# Editing a minibinder against a carbohydrate binding domain-containing protein

The target is a carbohydrate binding domain-containing protein from Aneurinibacillus migulanus.

Target sequence: MSKKYKSKTSLTKSKKIKISQVNRIRNGGFENSTLSPWIPRGGGPGQILLTTTNPHSGLQAVRIAALPNQNLSITQRTLLLRTGRIYQVDFWVRRITAATTGFLRIRLGPLFLNLPIELIPLSTYRQFTIGFSVPRSGGLRFVTRELEVRVISTTNLTDIVIDDVSLSL

Starting binder sequence: MRVRITDAVNLPPETRRRALEAARLAAERIEANGSPENSRFRFEIGDGQEFHVVKLSPDELSVAFEDPEGRMRVVFVEVDWDA

Backbone model:
């Protein structure tokens, strides 16, 4: 029997890479038919939505368009985290709008940081990796935390697309 | 005043030193000017490497920089004003 069929290796291009390591959030790739388990917060209709336009990987990403002086976010409760460890939040983000006056806040439980929108390139994706401590609280060895991705607009509209969010060791 | 990276982040020694230098420079400006939270600072340190510092709280900064593969790394830095 001949084994000279073309290898499926031609299909290794552009498929969403599955991380074998345990990811502590769900639907970070935004490939589900809804945002669940992400909970959208703030804003009005159409300001937080799944988009098929230029995702980083796969078929979909989340778009968050915060009007001037508006804060919008998506949040989810993580799976179990080991206390006394540093977890990495990793994500890809691109900017739709030219204005750079706002911030992208990443929060894990009580810890947060604000990224100036100017660090997010227009139209092309940039990867960010942020280490968050999960300290031992009340002696617990395992906890869950709220992970929040918040767009904070000041004087200008901030319209960004986020994809491939993960939380792992 | 002293600065330290509060996370156990595995950084190349020179990158760590430069990130701390950027944090110290930002802390000096914050102290001199009374800079409010979310103040932004940009420094070039070494061979043109850019560091972006944001004041997060009275005692905490973030420092963002690009690694050789184009990924933005972001670390937390604690400021001890009394040291």
């Amino acid at each position: 029997m001949s084994k000279k069929y073309k290898s499926k290796t031609s299909l290794t291009k552009s498929k969403k890479i599955k991380i074998s390591q345990v990811n502590r959030i769900r639907n970070g790739g935004f490939e589900n038919s809804t945002l669940s388990p992400w909970i959208p917060r703030g804003g009005g209709p159409g300001q937080i939505l799944l988009t098929t336009t230029n995702p980083h990987s796969g078929l979909q990403a989340v778009r968050i368009a915060a009007l001037p002086n508006q804060n919008l976010s998506i949040t989810q409760r993580t799976l179990l985290l080991r206390t006394g460890r540093i977890y990495q939040v990793d994500f890809w983000v691109r900017r739709i709008t030219a204005a750079t006056t706002g911030f992208l806040r990443i929060r894990l439980g009580p810890l947060f940081l604000n990224l100036p929108i100017e660090l997010i390139p227009l139209s092309t994706y940039r990867q960010f990796t942020i280490g968050f401590s999960v300290p031992r609280s009340g002696g617990l060895r395992f906890v869950t935390r709220e992970l929040e991705v918040r767009v904070i607009s000041t004087t200008n509209l901030t319209d960004i697309v986020i994809d491939d969010v993960s939380l792992s060791l | 005043m002293r600065v330290r990276i509060t996370d156990a982040v595995n950084l190349p020694p020179e990158t760590r030193r430069r990130a701390l230098e950027a944090a110290r420079l930002a802390a000096e400006r914050i102290e001199a000017n009374g800079s409010p939270e979310n103040s932004r600072f940009r420094f070039e340190i070494g061979d043109g490497q850019e560091f972006h510092v944001v004041k997060l709280s009275p005692d905490e900064l973030s420092v963002a920089f690009e690694d050789p593969e184009g990924r933005m790394r972001v670390v937390f830095v604690e400021v001890d004003w009394d040291a």

All structures and binding effects here are computed predictions, and none has been tested by experiment.

## Mutant 1

What happens when the binder takes R to F at position 40, V to W at 54, S to H at 62 and M to V at 72?

Predicted affinity falls sharply. The binder's R40 formed a salt bridge with the target's E118 and hydrogen bonds to the backbone of T100 through G102, which phenylalanine cannot replace. V72 also loses methionine's contact with the target's L119. These losses probably outweigh the broader packing of W54.

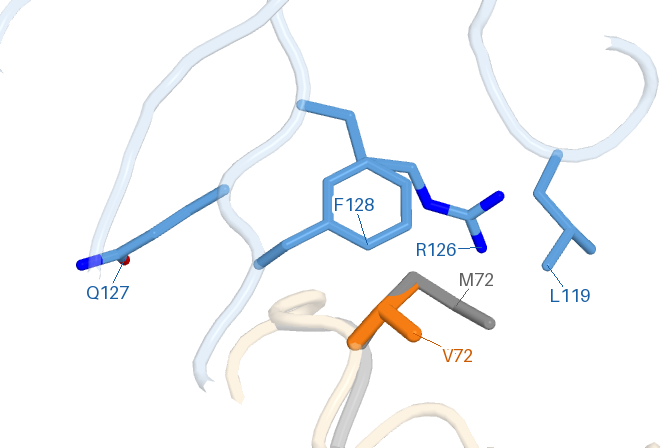
M to V at position 72 near target L119, R126 and F128, with the old side chain gray, the new one orange and target residues blue. Only one of the repeated predictions is pictured each time, with dashes for its possible hydrogen bonds; a bond that most other predictions lack is treated as absent in the text.

## Mutant 2

How about D to N at position 7, G to S at 70, R to V at 71 and V to I at 74?

Predicted binding is much weaker, and the binder has no reliable placement. Its V74 lay against the target's L113, L115 and I130, and its R71 against Q127 and T129. Disturbing this strand may be costly, though no single edit can be blamed.

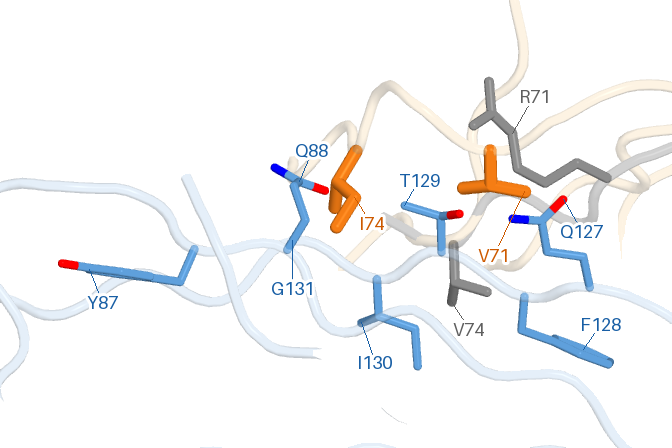
V to I at position 74 and R to V at 71, overlaid on the earlier pose near target Q127, T129 and I130.

## Mutant 3

What do D to G at position 7 and V to Q at 54 do?

Predicted affinity decreases greatly. The binder's V54 rested on the target's P116, a nonpolar ring that suits valine, whereas glutamine touches N114 instead. The binder's N38 also leaves the target's F103, and R40 loses hydrogen bonds, suggesting a disturbance across neighboring strands.

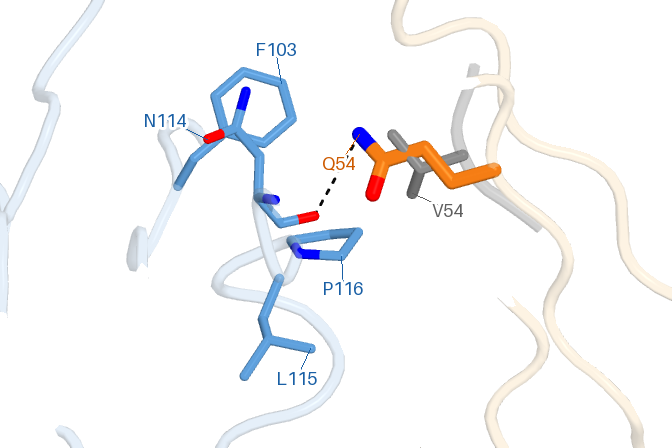
V to Q at position 54, beside target F103, N114 and P116.

## Mutant 4

What follows from R to E at position 40, L to R at 56, E to F at 66 and R to Y at 73?

The predicted effect is strongly negative, leaving the pose uncertain. In the earlier arrangement, the binder's E40 would face the like-charged target E118, and F66 could not form glutamate's salt bridge with the target's R126. Either could contribute.

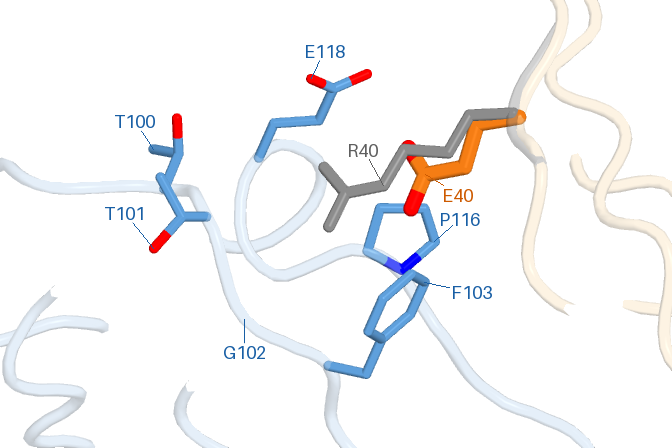
R to E at position 40, overlaid on the earlier pose near target F103, P116 and E118.

## Mutant 5

How does the binder fare with R to H at position 40, E to D at 66, G to W at 70 and M to F at 72?

Predicted binding is greatly reduced. The shorter H40 and D66 lose the salt bridges to the target's E118 and R126. The binder's F72 still touches the target's F128, but loses the backbone hydrogen bonds to Q127 and T129, so the pairing of binder and target strands appears to loosen.

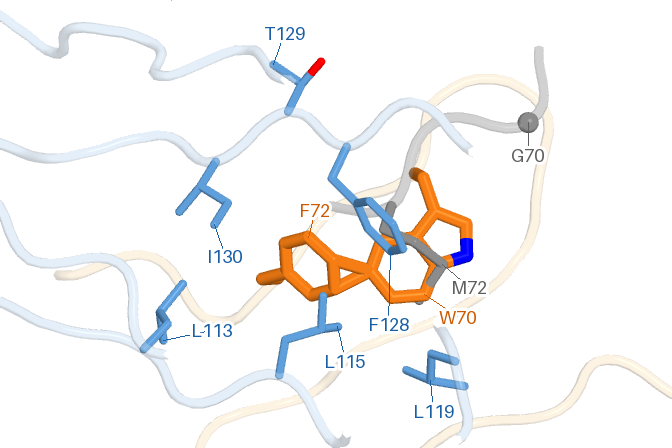
M to F at position 72 and G to W at 70 near target F128 and T129, with the old binder overlaid on the new pose.

## Mutant 6

What comes of E to A at position 50 and D to L at 67?

Predicted binding is improved, making this the best design so far, and both edits carry forward. Neither position holds steady contact with the target before or after, and the binder's E66 even loses its salt bridge to the target's R126. The contacts do not explain the gain.

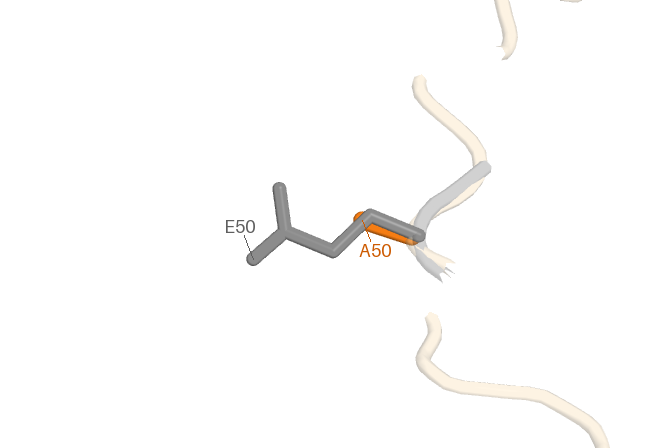
E to A at position 50, with no target residue close enough to draw.

## Mutant 7

What about A to N at position 8, N to A at 38, M to L at 72 and V to N at 74?

Predicted affinity drops steeply, and no dependable pose emerges. Alanine cannot supply the side-chain hydrogen bonding of the binder's N38, which engaged the target's N114. N74 would put a polar amide among the target's L113, L115 and I130, plausibly another cost.

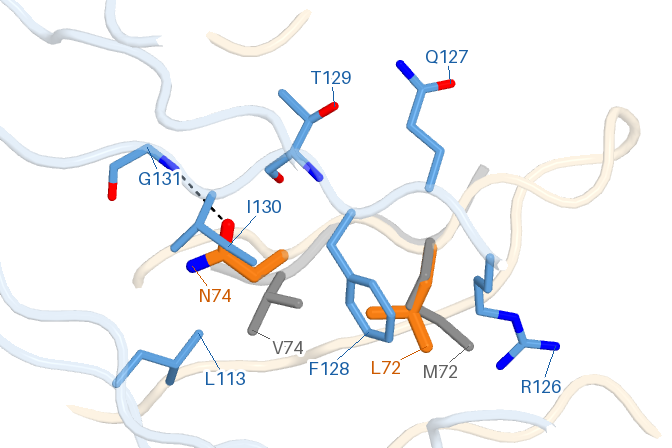
M to L at position 72 and V to N at 74, near target L113, F128 and I130.

## Mutant 8

What happens with N to D at position 38 and R to D at 73?

Predicted binding is far weaker, with the placement in doubt. In the best design so far, the binder's N38 hydrogen-bonds to the target's N114, and R73 to the backbone of T129. Aspartate ordinarily cannot donate hydrogen bonds from its side chain, which may matter at either site.

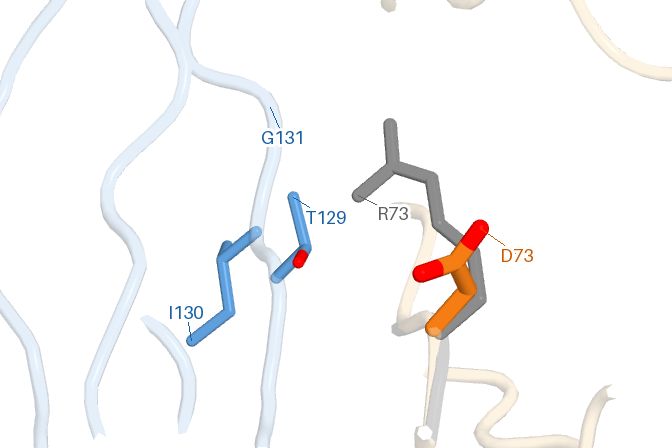
R to D at position 73, beside target T129, I130 and G131.

## Mutant 9

How do R to H at position 40, V to R at 54, M to I at 72 and V to N at 74 play out?

Predicted affinity decreases markedly. The binder's H40 makes no lasting contact, R54 leaves the target's F103 and P116, and N74 loses L115. I72 preserves methionine's contacts. New backbone hydrogen bonds to the target's N114 and G131 apparently cannot offset the losses.

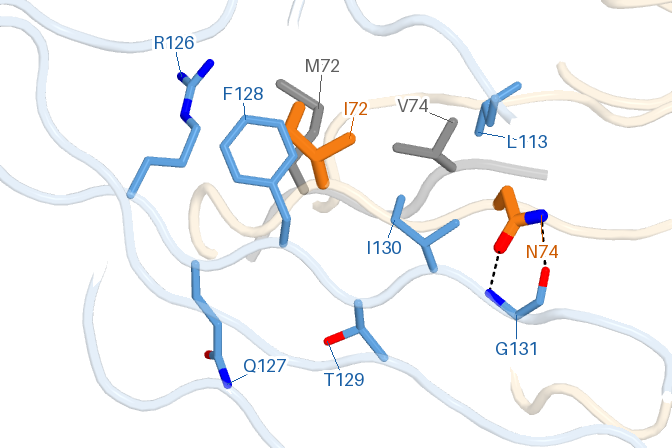
M to I at position 72 and V to N at 74, near target L113, F128 and G131.

## Mutant 10

What is the effect of M to S at position 72 and R to N at 73?

The predicted effect is heavily negative, and the binding position is unresolved. The binder's M72 covered the target's R126 and F128, while R73 lay along T129 and I130. Shortening both side chains probably removes packing that supports the paired strands.

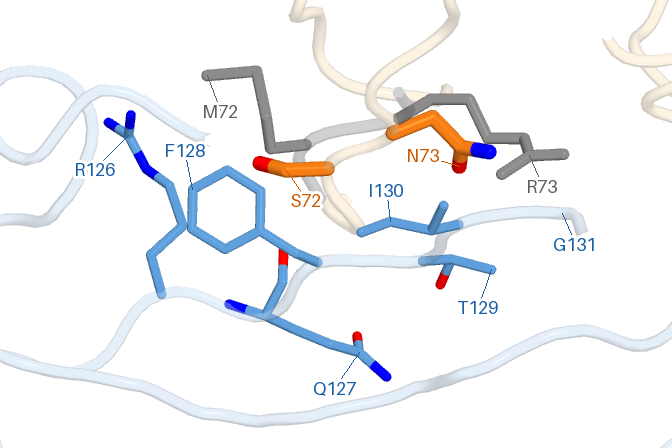
M to S at position 72 and R to N at 73, near target R126, F128 and T129.

## Mutant 11

What do N to F at position 38, M to Y at 72, R to N at 73 and V to F at 74 bring?

Predicted affinity falls a long way, with no trustworthy pose. The binder's positions 72 and 74 sit where its backbone bonds to the target's T129, so rigid rings may fit poorly. F38 also lacks the amide that could engage the target's N114.

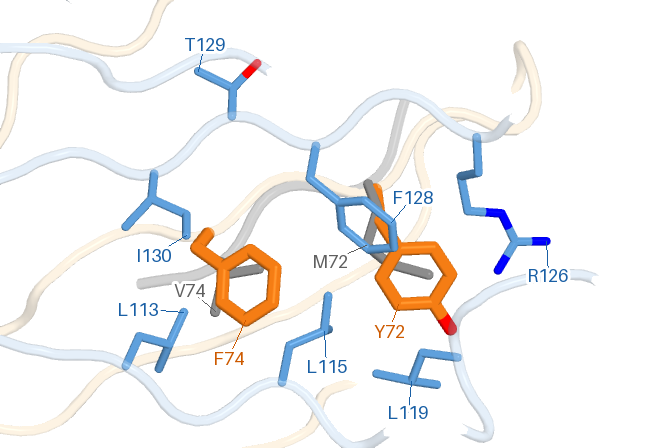
V to F at position 74 and M to Y at 72, near target L115, F128 and I130.

## Mutant 12

How about V to K at position 54 and L to V at 56?

Predicted binding is severely reduced, and the modeled placement is unreliable. The binder's V54 touched the target's F103 and P116, and L56 touched L113 and N114. A charge at the first site and a shorter reach at the second may both spoil this largely nonpolar packing.

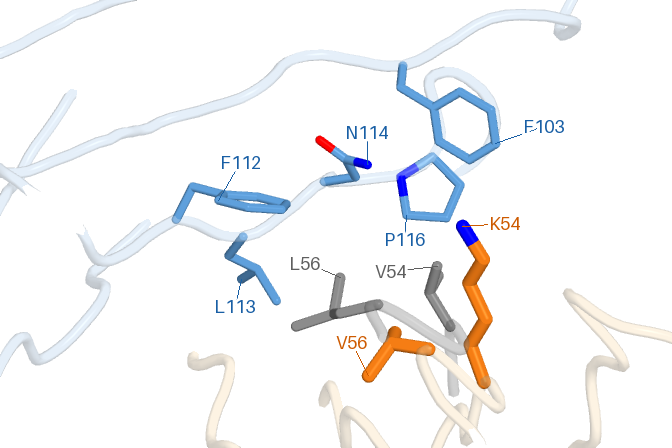
V to K at position 54 and L to V at 56, near target F103, L113 and P116.

## Mutant 13

What follows from D to Q at position 7 and V to Y at 74?

Predicted affinity is much lower, without a settled pose. The binder's D7 touched the target's G131 from a loop, while V74 sits centrally against L113, L115 and I130. Tyrosine may crowd that site, although its effect is not isolated.

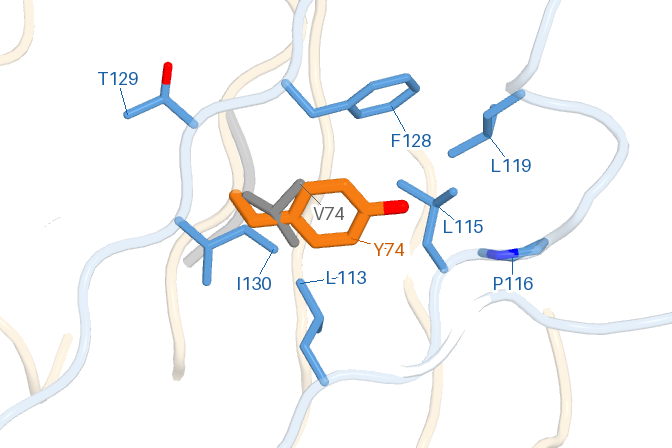
V to Y at position 74, near target L113, L115 and I130.

## Mutant 14

What comes of D to K at position 7 and F to N at 76?

Predicted binding is far weaker. The binder's F76 spanned the target's F112, L113 and F132, but the small, polar N76 retains only L113. K7 shifts from the target's G131 to L111. Losing aromatic packing is a likely cost, despite new contacts elsewhere.

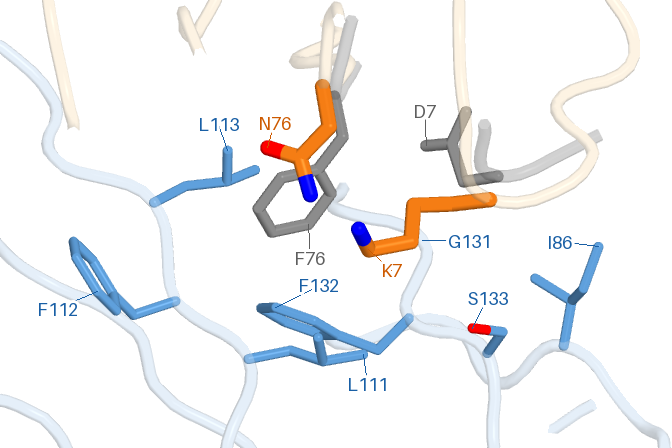
F to N at position 76 and D to K at 7, near target L111, F112 and F132.

## Mutant 15

What happens with R to K at position 40 and E to R at 60?

Predicted affinity rises, and both edits join the best design so far. The binder's K40 gives up arginine's hydrogen bonds to the target backbone but keeps the E118 salt bridge and the packing on F103 and P116. R60 hydrogen-bonds to the backbone of the target's F112, where glutamate had no steady contact. The credit cannot be divided between them.

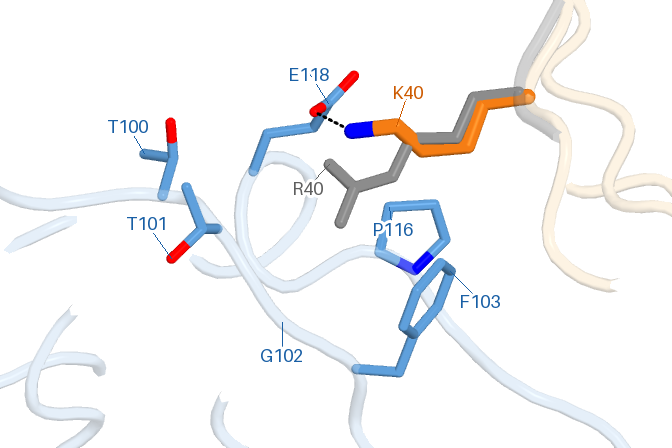
R to K at position 40, beside target F103, P116 and E118.

## Mutant 16

How does the binder fare with N to Y at position 38, R to V at 60, V to Q at 74 and F to M at 76?

Predicted affinity decreases sharply, and the pose is doubtful. The binder's V60 cannot make arginine's hydrogen bond to the target's F112. Q74 brings polarity toward the target's L113 and I130, and M76 removes the ring that met F112 and F132. Any of these may contribute.

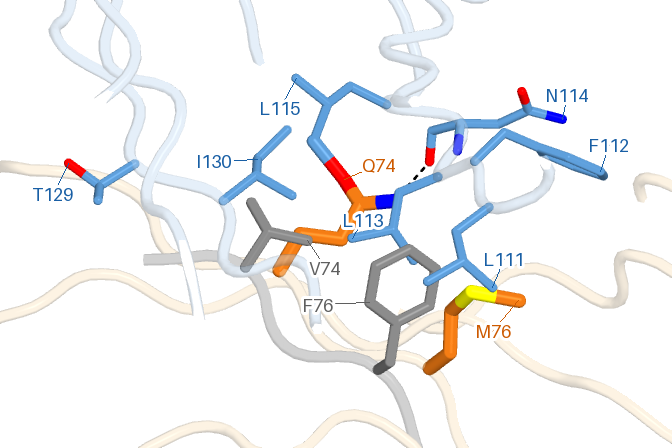
V to Q at position 74 and F to M at 76, near target F112, L113 and I130.

## Mutant 17

What do D to S at position 7, V to R at 9, E to R at 14 and E to D at 69 do?

Predicted binding is stronger, and all these edits are kept. The binder's S7 and R9 preserve contacts with the target's G131 and I86, while positions 14 and 69 still have no steady partner. Its R73 gains a hydrogen bond to the target's T129 backbone, and V74 a backbone bond to G131. The longer strand pairing may help, but cannot be traced to one edit.

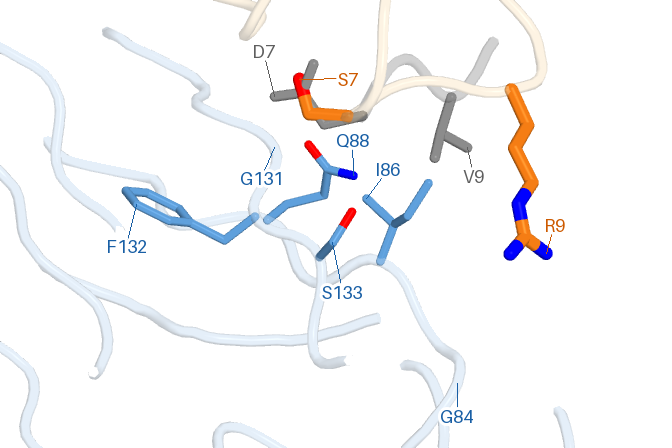
D to S at position 7 and V to R at 9, near target I86, G131 and S133.

## What does this target want from a binder?

Mutant 17 is the best design overall, combining its edits with those of mutants 6 and 15. Its interface is modeled with confidence, and its predicted binding is far stronger than that of the starting binder.

Final binder sequence: MRVRITSARNLPPRTRRRALEAARLAAERIEANGSPENSKFRFEIGDGQAFHVVKLSPDRLSVAFELPDGRMRVVFVEVDWDA

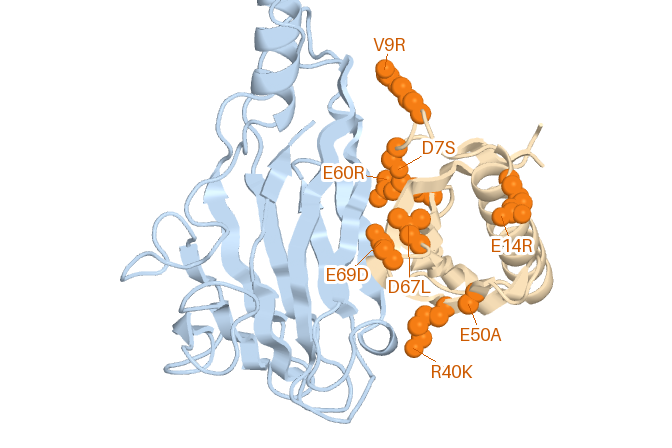
The whole final complex, with the target pale blue, the binder pale orange and side chains that differ from the start as orange spheres.

The predictions favor a binder strand that pairs with the target's backbone from Q127 to G131. Along it, they favor flexible M72 against the target's F128, long R73 beside T129, compact V74 against L113, L115 and I130, and aromatic F76 against F112 and F132.

On neighboring strands, they favor nonpolar V54 and L56 over the target's P116 and L113, the N38 amide beside N114, and a long, positive side chain at binder position 40 facing E118.

The predictions disfavor losing that charge, placing bulky or polar residues at binder positions 54 and 74, and stripping the packing from 72, 73 or 76. Every mutant with a predicted gain leaves these nonpolar contacts in place and mostly edits the periphery. Because edits always come in groups, these preferences remain inferences.